Editing a minibinder against the transcriptional regulator SarZ

Our target was SarZ, an HTH-type transcriptional regulator from Bacillota: MRKFSNFNTSEESFGFVFWQVYTLWSRRIKKELKKYKLTHTQFVILSVIAYLEKSSKFISQSDVSNLSKIDVMTVSTSIKTLVKNGYVIISSSSEDARANALKLSNEGKIVQNNAMKTIENVDTDFFRNANIETNKFLEIMHEILEVNSEDKQ

We began with this 92-residue minibinder: GPFTREELKEIIREVIRILEEVLEKGEEYSEEAIAELRAIAADLEENSGNEELGMDIIDTVNDAIDVVQAGDDDMPQFIRALIAELRELLEQ

Predicted starting complex, target first:
């Protein structure tokens, strides 16, 4: 029998199921981030900057966008708020006149670290409740991410 | 000053209208929709303060930008899911 490519239910769409899982996870994250007064996007940006600071002296908004997979214009908009709230510091980059060097302020490091501890508990609870082999699942996700990364080409 | 709760609800309705127009017109409207959604996100970032509804709208608008920008064959399913989420936010 020939199977048509159109799906009869959203449950057969791999992309839509991934979206549903992301959406439920993101709702849990957003709920927990309210006590830190951070959007999910803002938290991701802080976390990416914290990570990149360990290995890079100059962090651009493009660097944050590339690692986070968040649209660069969205990163730009969110960074304005993070600077206004005192969590991110922007300084001029001598290497690229359009790129600003990003770093966390002391307050930004504190809030990111505290929020990360909370989010790590959410992640543990969310994925453990699925009763899956978490290490295998993570491995599969890394493989998908690696194969589909554009690497700025 | 910060957006009032009623102003935030009007913003939700505007985002829904933009997304419904994406469903109707498809890719020919996508660039305009993205520009409108980015303007809304910027206004929310500047004017929502720490209002919880405003933070949820910002994150949902950012997701909408990503979905419209990707333009995948599954975009209508994703757009309909985002509209449903926005309608739930209206009920708050």
């Amino acid at each position: 029998m020939r199977k048509f490519s159109n799906f009869n239910t959203s449950e057969e769409s791999f992309g839509f199921v991934f979206w549903q899982v992301y959406t439920l996870w993101s709702r849990r994250i957003k709920k927990e981030l309210k006590k830190y007064k951070l959007t999910h996007t803002q938290f991701v940006i802080l976390s990416v900057i914290a990570y990149l600071e360990k290995s890079s002296k100059f962090i651009s908004q493009s660097d944050v966008s590339n690692l986070s997979k968040i649209d660069v214009m969205t990163v730009s908009t969110s960074i304005k708020t993070l600077v206004k709230n005192g969590y991110v510091i922007i300084s001029s980059s001598s290497e690229d006149a359009r790129a600003n060097a990003l770093k966390l302020s002391n307050e930004g490091k504190i809030v990111q670290n505290n929020a990360m501890k909370t989010i790590e508990n959410v992640d543990t609870d969310f994925f453990r409740n699925a009763n899956i082999e978490t290490n295998k699942f993570l491995e599969i996700m890394h493989e998908i991410l690696e194969v589909n990364s554009e690497d700025k080409q | 000053g910060p957006f009032t709760r009623e102003e935030l609800k009007e913003i939700i309705r505007e985002v829904i209208r933009i997304l419904e127009e994406v469903l109707e017109k498809g890719e020919e409207y996508s660039e305009e929709a993205i520009a409108e959604l980015r303007a809304i996100a910027a206004d929310l970032e500047e004017n929502s303060g720490n209002e919880e509804l405003g933070m949820d709208i910002i994150d949902t608008v950012n997701d909408a930008i990503d979905v419209v920008q990707a333009g995948d064959d599954d975009m209508p399913q994703f757009i309909r899911a985002l509209i449903a989420e926005l309608r739930e936010l209206l009920e708050q």

The site on SarZ offered a lysine-rich stretch at Lys30, Lys34 and Lys37, a polar region around Thr39 and Thr41, a helix beginning near Asp71 and Met73, and an aromatic patch at Phe16 and Trp19. All structures and outcomes here were computed rather than measured, with each edit's effect inferred from the predicted interface. Each variant was built on, and compared with, the best design so far, which I'll call the template.

The predicted effect of p.Asp59Asn on affinity was detrimental. Asp59, in the binder's third helix, had rested against target Lys30, Thr39 and His40, with hydrogen bonds to Thr41 and the His40 backbone. Asparagine removed a negative charge beside a lysine, a plausible cost, but the variant could not be placed reliably on SarZ.

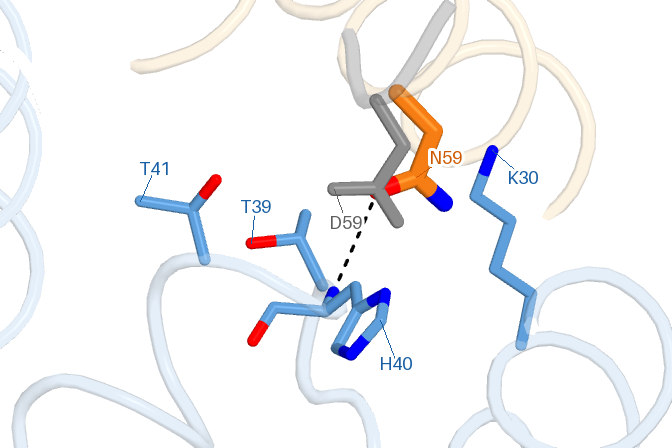
The p.Asp59Asn edit, with the old side chain in gray, the new in orange, and target Lys30, Thr39, His40 and Thr41 in blue. Each close-up shows one of several predicted models, with close polar atoms joined by dashes; the text follows the consensus of the predictions, so the two can differ.

Here's what p.Phe78Met did to this binder: it raised predicted affinity, and the variant became the template. In the fourth helix, phenylalanine had lain against target Gly15, Phe16 and Trp19. Methionine kept the aromatic partners, and binder Asp74 gained a hydrogen bond to the Phe16 backbone. Perhaps a flexible chain settled more easily against those rings.

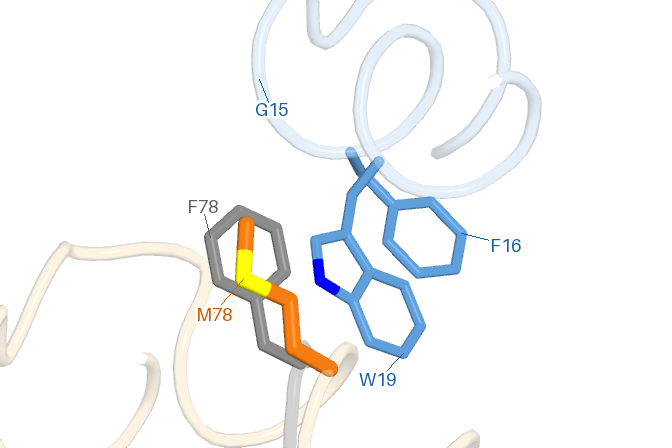
The p.Phe78Met edit beside target Gly15, Phe16 and Trp19.

With p.Met55Lys, we had what was predicted to be a far poorer binder than the template. Met55, in the third helix, had nestled against target Lys34, Lys37 and Thr39. No dependable arrangement emerged for the variant, but I suspect that exchanging a hydrophobic side chain for a positive charge among lysines was costly.

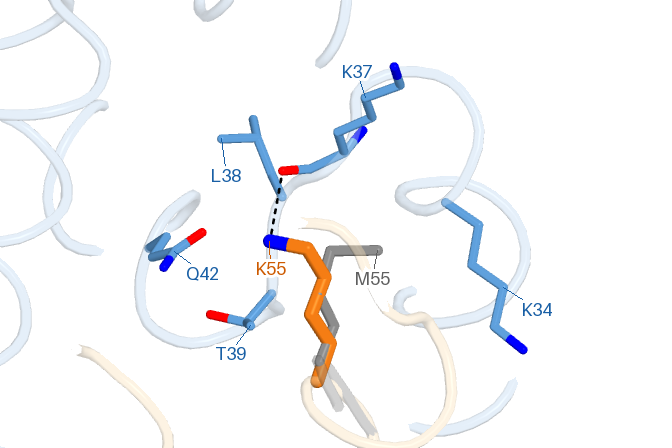
The p.Met55Lys edit among target Lys34, Lys37, Leu38, Thr39 and Gln42.

The p.Asp74Glu variant bound the target about equally in the prediction, so the template stayed. In a binder loop, Asp74 had hydrogen-bonded to target Ser13 and the Phe16 backbone. The longer glutamate gave up the backbone bond, but kept the Ser13 bond and leaned on both residues.

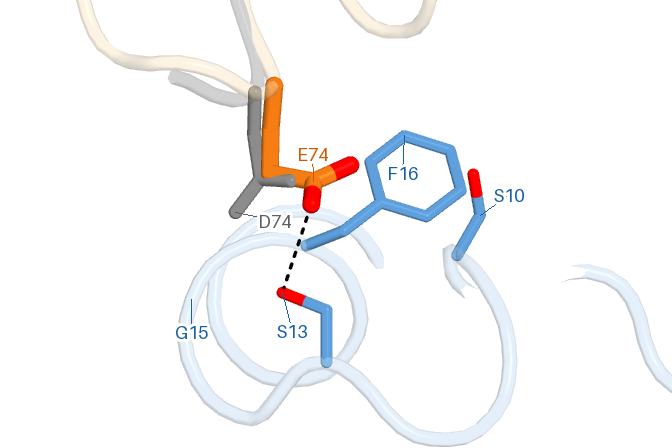
The p.Asp74Glu edit near target Ser10, Ser13, Gly15 and Phe16.

The p.Glu52Arg variant was expected to bind much less strongly. Old and new side chains alike touched target Lys34 from the third helix. Elsewhere, binder Glu45 lost its hydrogen bond to target Ser78, binder Asp59 its bond to the target's Thr41 backbone, and binder Glu85 its salt bridge to target Lys30. Reversing the charge beside the lysines may have unsettled the wider interface.

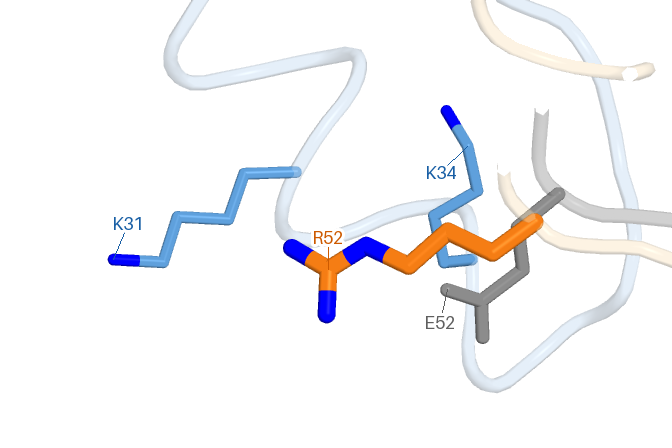
The p.Glu52Arg edit beside target Lys31 and Lys34.

What was modeled next was p.Asn50Ser, and it appeared to leave binding about unchanged. Asn50, in a binder loop, had rested on target Lys37, which the shorter serine only grazed. That contact seemed to matter little, and the template stood.

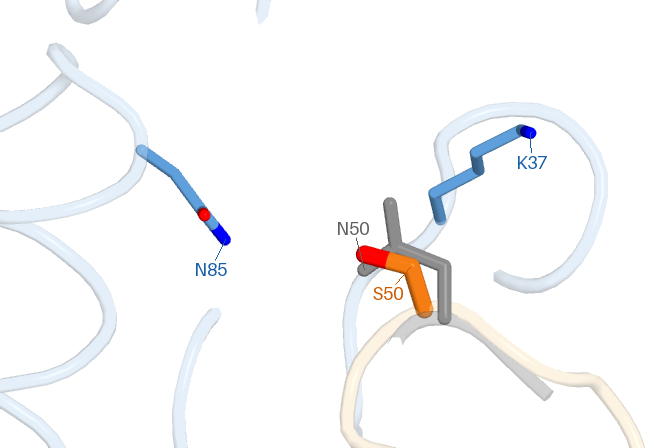
The p.Asn50Ser edit with target Lys37 and Asn85.

For p.Asp56Ala, the computed effect on affinity was harmful. Asp56, in the third helix, had formed a salt bridge with target Lys34, whereas alanine found no lasting partner. Binder Glu52 picked up a bridge to that lysine, but binder Met55 lost contact with it, and links to target Lys30 and the Thr41 backbone also went. The substitute bridge apparently could not make up the difference.

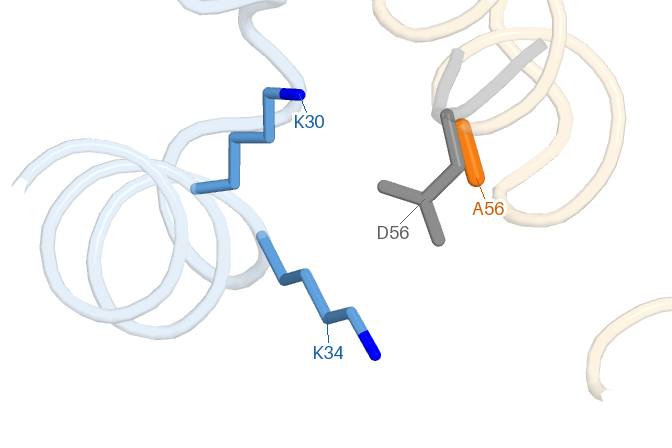
The p.Asp56Ala edit near target Lys30 and Lys34.

Here's what p.Glu52Asp did: it increased modeled affinity, and it joined Met78 in the template. The shorter acid stayed against target Lys34 and added a salt bridge to target Lys37. Together with the arginine result, this suggested that binder position 52 benefited from a negative charge, and that its exact placement mattered.

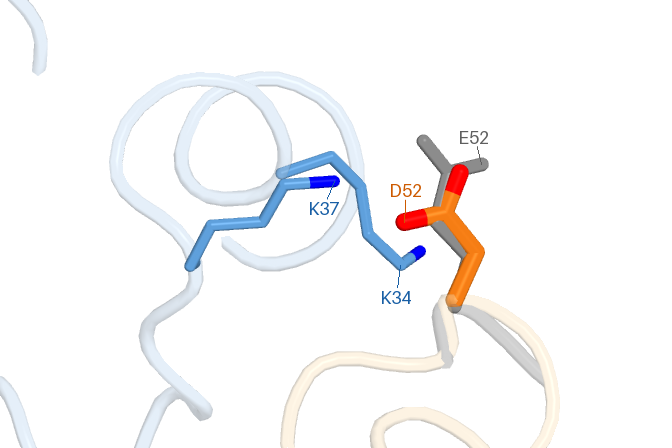
The p.Glu52Asp edit beside target Lys34 and Lys37.

Tried on this newer template, p.Asp59Asn gave a poorer predicted binder. This time we could inspect the contacts. Asparagine still touched target Lys30 and Thr39 and bonded to the His40 backbone, but no longer packed against His40. Binder Asn50 and Asn62 also slipped from target Lys37 and Thr74, respectively. Since the amide was nearly the acid's size, the repeated result pointed toward a role for the charge.

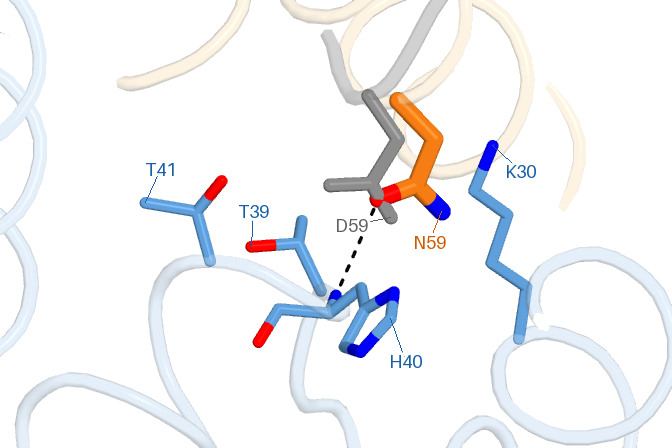
The p.Asp59Asn edit with target Lys30, Thr39, His40 and Thr41.

The p.Ala41Leu variant bound the target worse, by prediction. In the binder's second helix, alanine had only brushed target Thr77, and leucine made fuller contact. However, binder Asn62 lost touch with target Thr74, and binder Gln69 lost its hydrogen bond to target Asp71. The extra bulk may have wedged neighboring surfaces apart.

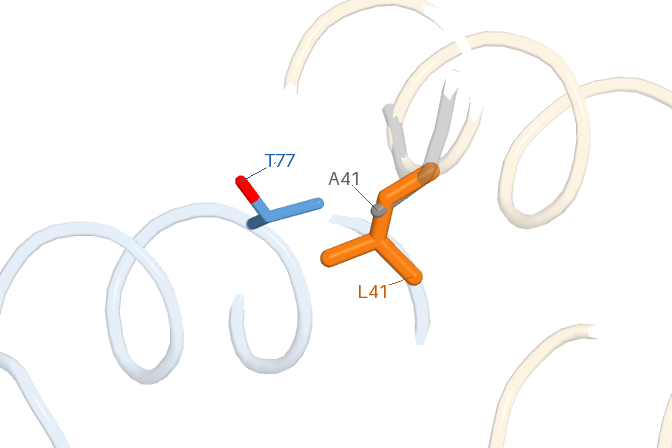
The p.Ala41Leu edit facing target Thr77.

The p.Met78Phe variant was predicted to bind less strongly. Restoring the original ring recovered contact with target Gly15 while keeping Phe16 and Trp19. Touching more of the target was therefore no guarantee of improvement, and the comparison favored methionine in both directions.

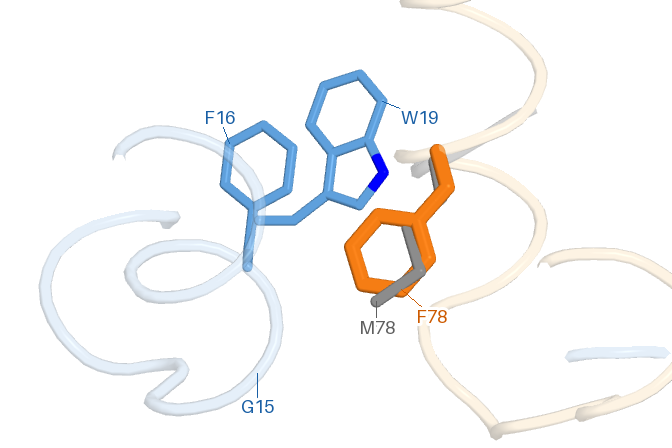
The p.Met78Phe edit beside target Gly15, Phe16 and Trp19.

The edit modeled in this case was p.Asn62Gln, and it appeared to impair binding severely. Asn62, in the third helix, had hydrogen-bonded to target Thr41 and touched Thr74. Glutamine did the same and also pressed against Thr41, while binder Met55 lost contact with target Lys34. The longer chain may have crowded the site, though the contacts hardly explained so large a drop.

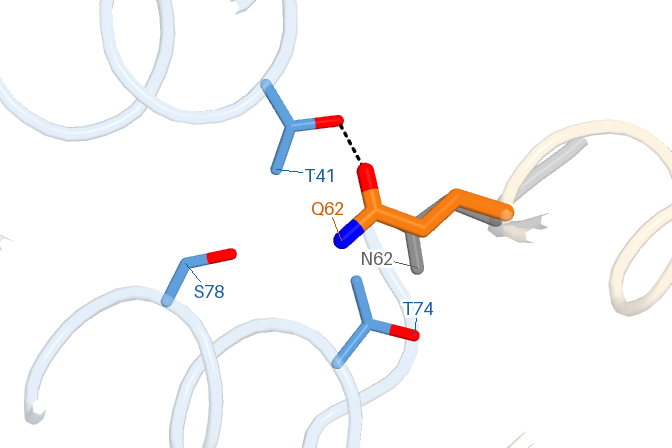
The p.Asn62Gln edit among target Thr41, Thr74 and Ser78.

The expected effect of p.Met55Leu on affinity was beneficial, and the edit was carried forward. Methionine had by now been touching target Lys34, Lys37, Leu38 and Thr39, and leucine kept all but Leu38. No new contact accounted for the gain. Lysines have hydrocarbon stems beneath their charged tips, and a compact hydrophobic residue may have fitted those stems better, without the repulsion another lysine would bring.

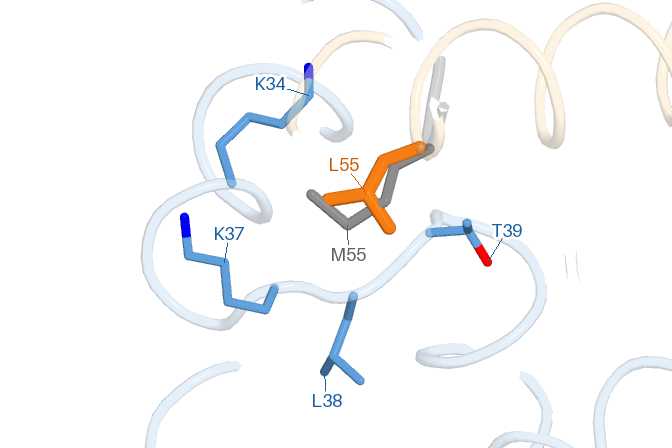
The p.Met55Leu edit among target Lys34, Lys37, Leu38 and Thr39.

Here's what p.Arg38Tyr did to the binder: it left predicted affinity about the same, and it was not kept. From the second helix, arginine had formed a salt bridge with target Asp71 and lain against Met73. Tyrosine touched both and hydrogen-bonded to Asp71, while binder Asp66 came near that like-charged target residue. The salt bridge thus seemed replaceable.

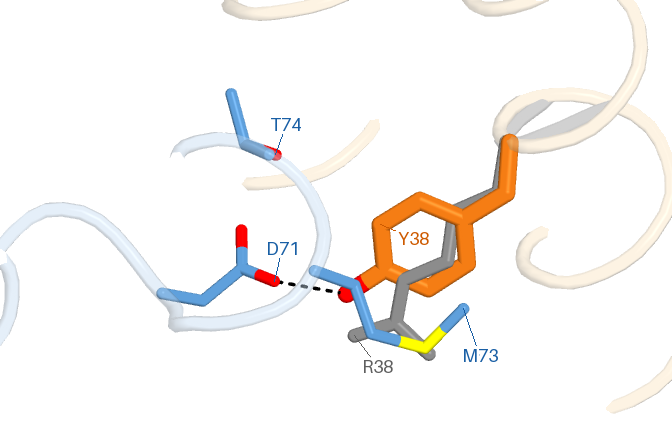
The p.Arg38Tyr edit near target Asp71, Met73 and Thr74.

With p.Ile18Val, the binder was computed to be on par with the template, which stayed in place. Neither side chain made sustained contact with SarZ from the first helix, so trimming a carbon there presumably did little to the interface.

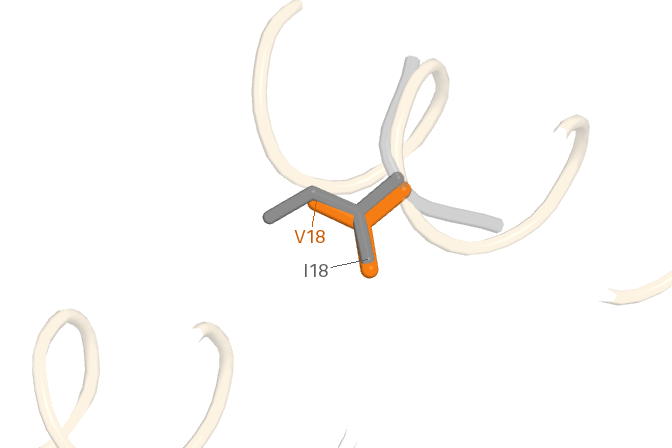
The p.Ile18Val edit, with no target residue near enough to be drawn.

The p.Arg38Lys variant bound the target worse, as modeled. Lysine preserved the salt bridge with target Asp71 but lost the contact with Met73. Arginine and tyrosine both offered flat groups and both reached that methionine, suggesting that positive charge alone was insufficient here.

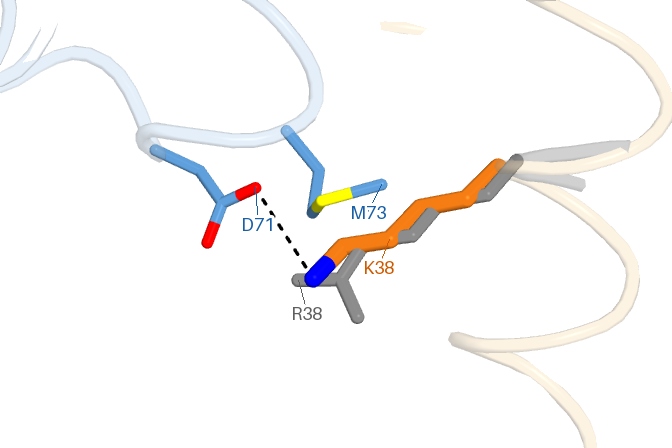
The p.Arg38Lys edit beside target Asp71 and Met73.

The p.Ile58Ala variant was predicted to bind far less strongly. Ile58, in the third helix, had sat against target Thr39, which alanine scarcely reached. Removing that branched side chain may have left a hollow at the interface or weakened the support for the binder's helix.

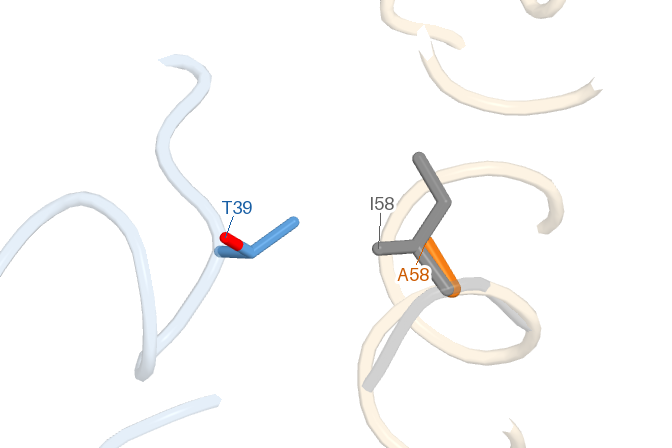
The p.Ile58Ala edit facing target Thr39.

The best design overall carried p.Glu52Asp/p.Met55Leu/p.Phe78Met, had a confidently modeled interface, and was predicted to bind far better than the start: GPFTREELKEIIREVIRILEEVLEKGEEYSEEAIAELRAIAADLEENSGNEDLGLDIIDTVNDAIDVVQAGDDDMPQMIRALIAELRELLEQ

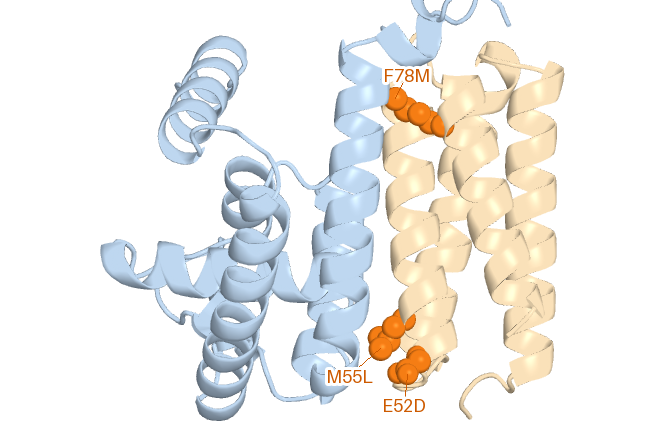
The whole final complex, with SarZ in pale blue, the binder in pale orange, and side chains that differ from the start as orange spheres.

So what did SarZ want from a binder? The predictions favored an acidic third helix facing the target's lysines, with aspartates at binder positions 52, 56 and 59. Between those acids they favored hydrophobic Leu55 and Ile58 against target Thr39, followed by the short amide of binder Asn62 at target Thr41. The target's Phe16 and Trp19 were better served by methionine than phenylalanine at binder position 78, while position 38 did best with arginine or tyrosine, able to engage both target Asp71 and Met73.

Conservative edits at binder positions 18, 50 and 74 were tolerated. The predictions argued most strongly against positive charge at 52 or 55, shrinking 58 and lengthening 62. They also discouraged neutralizing 56 or 59, adding bulk at 41, and relying on a lysine's charge at 38.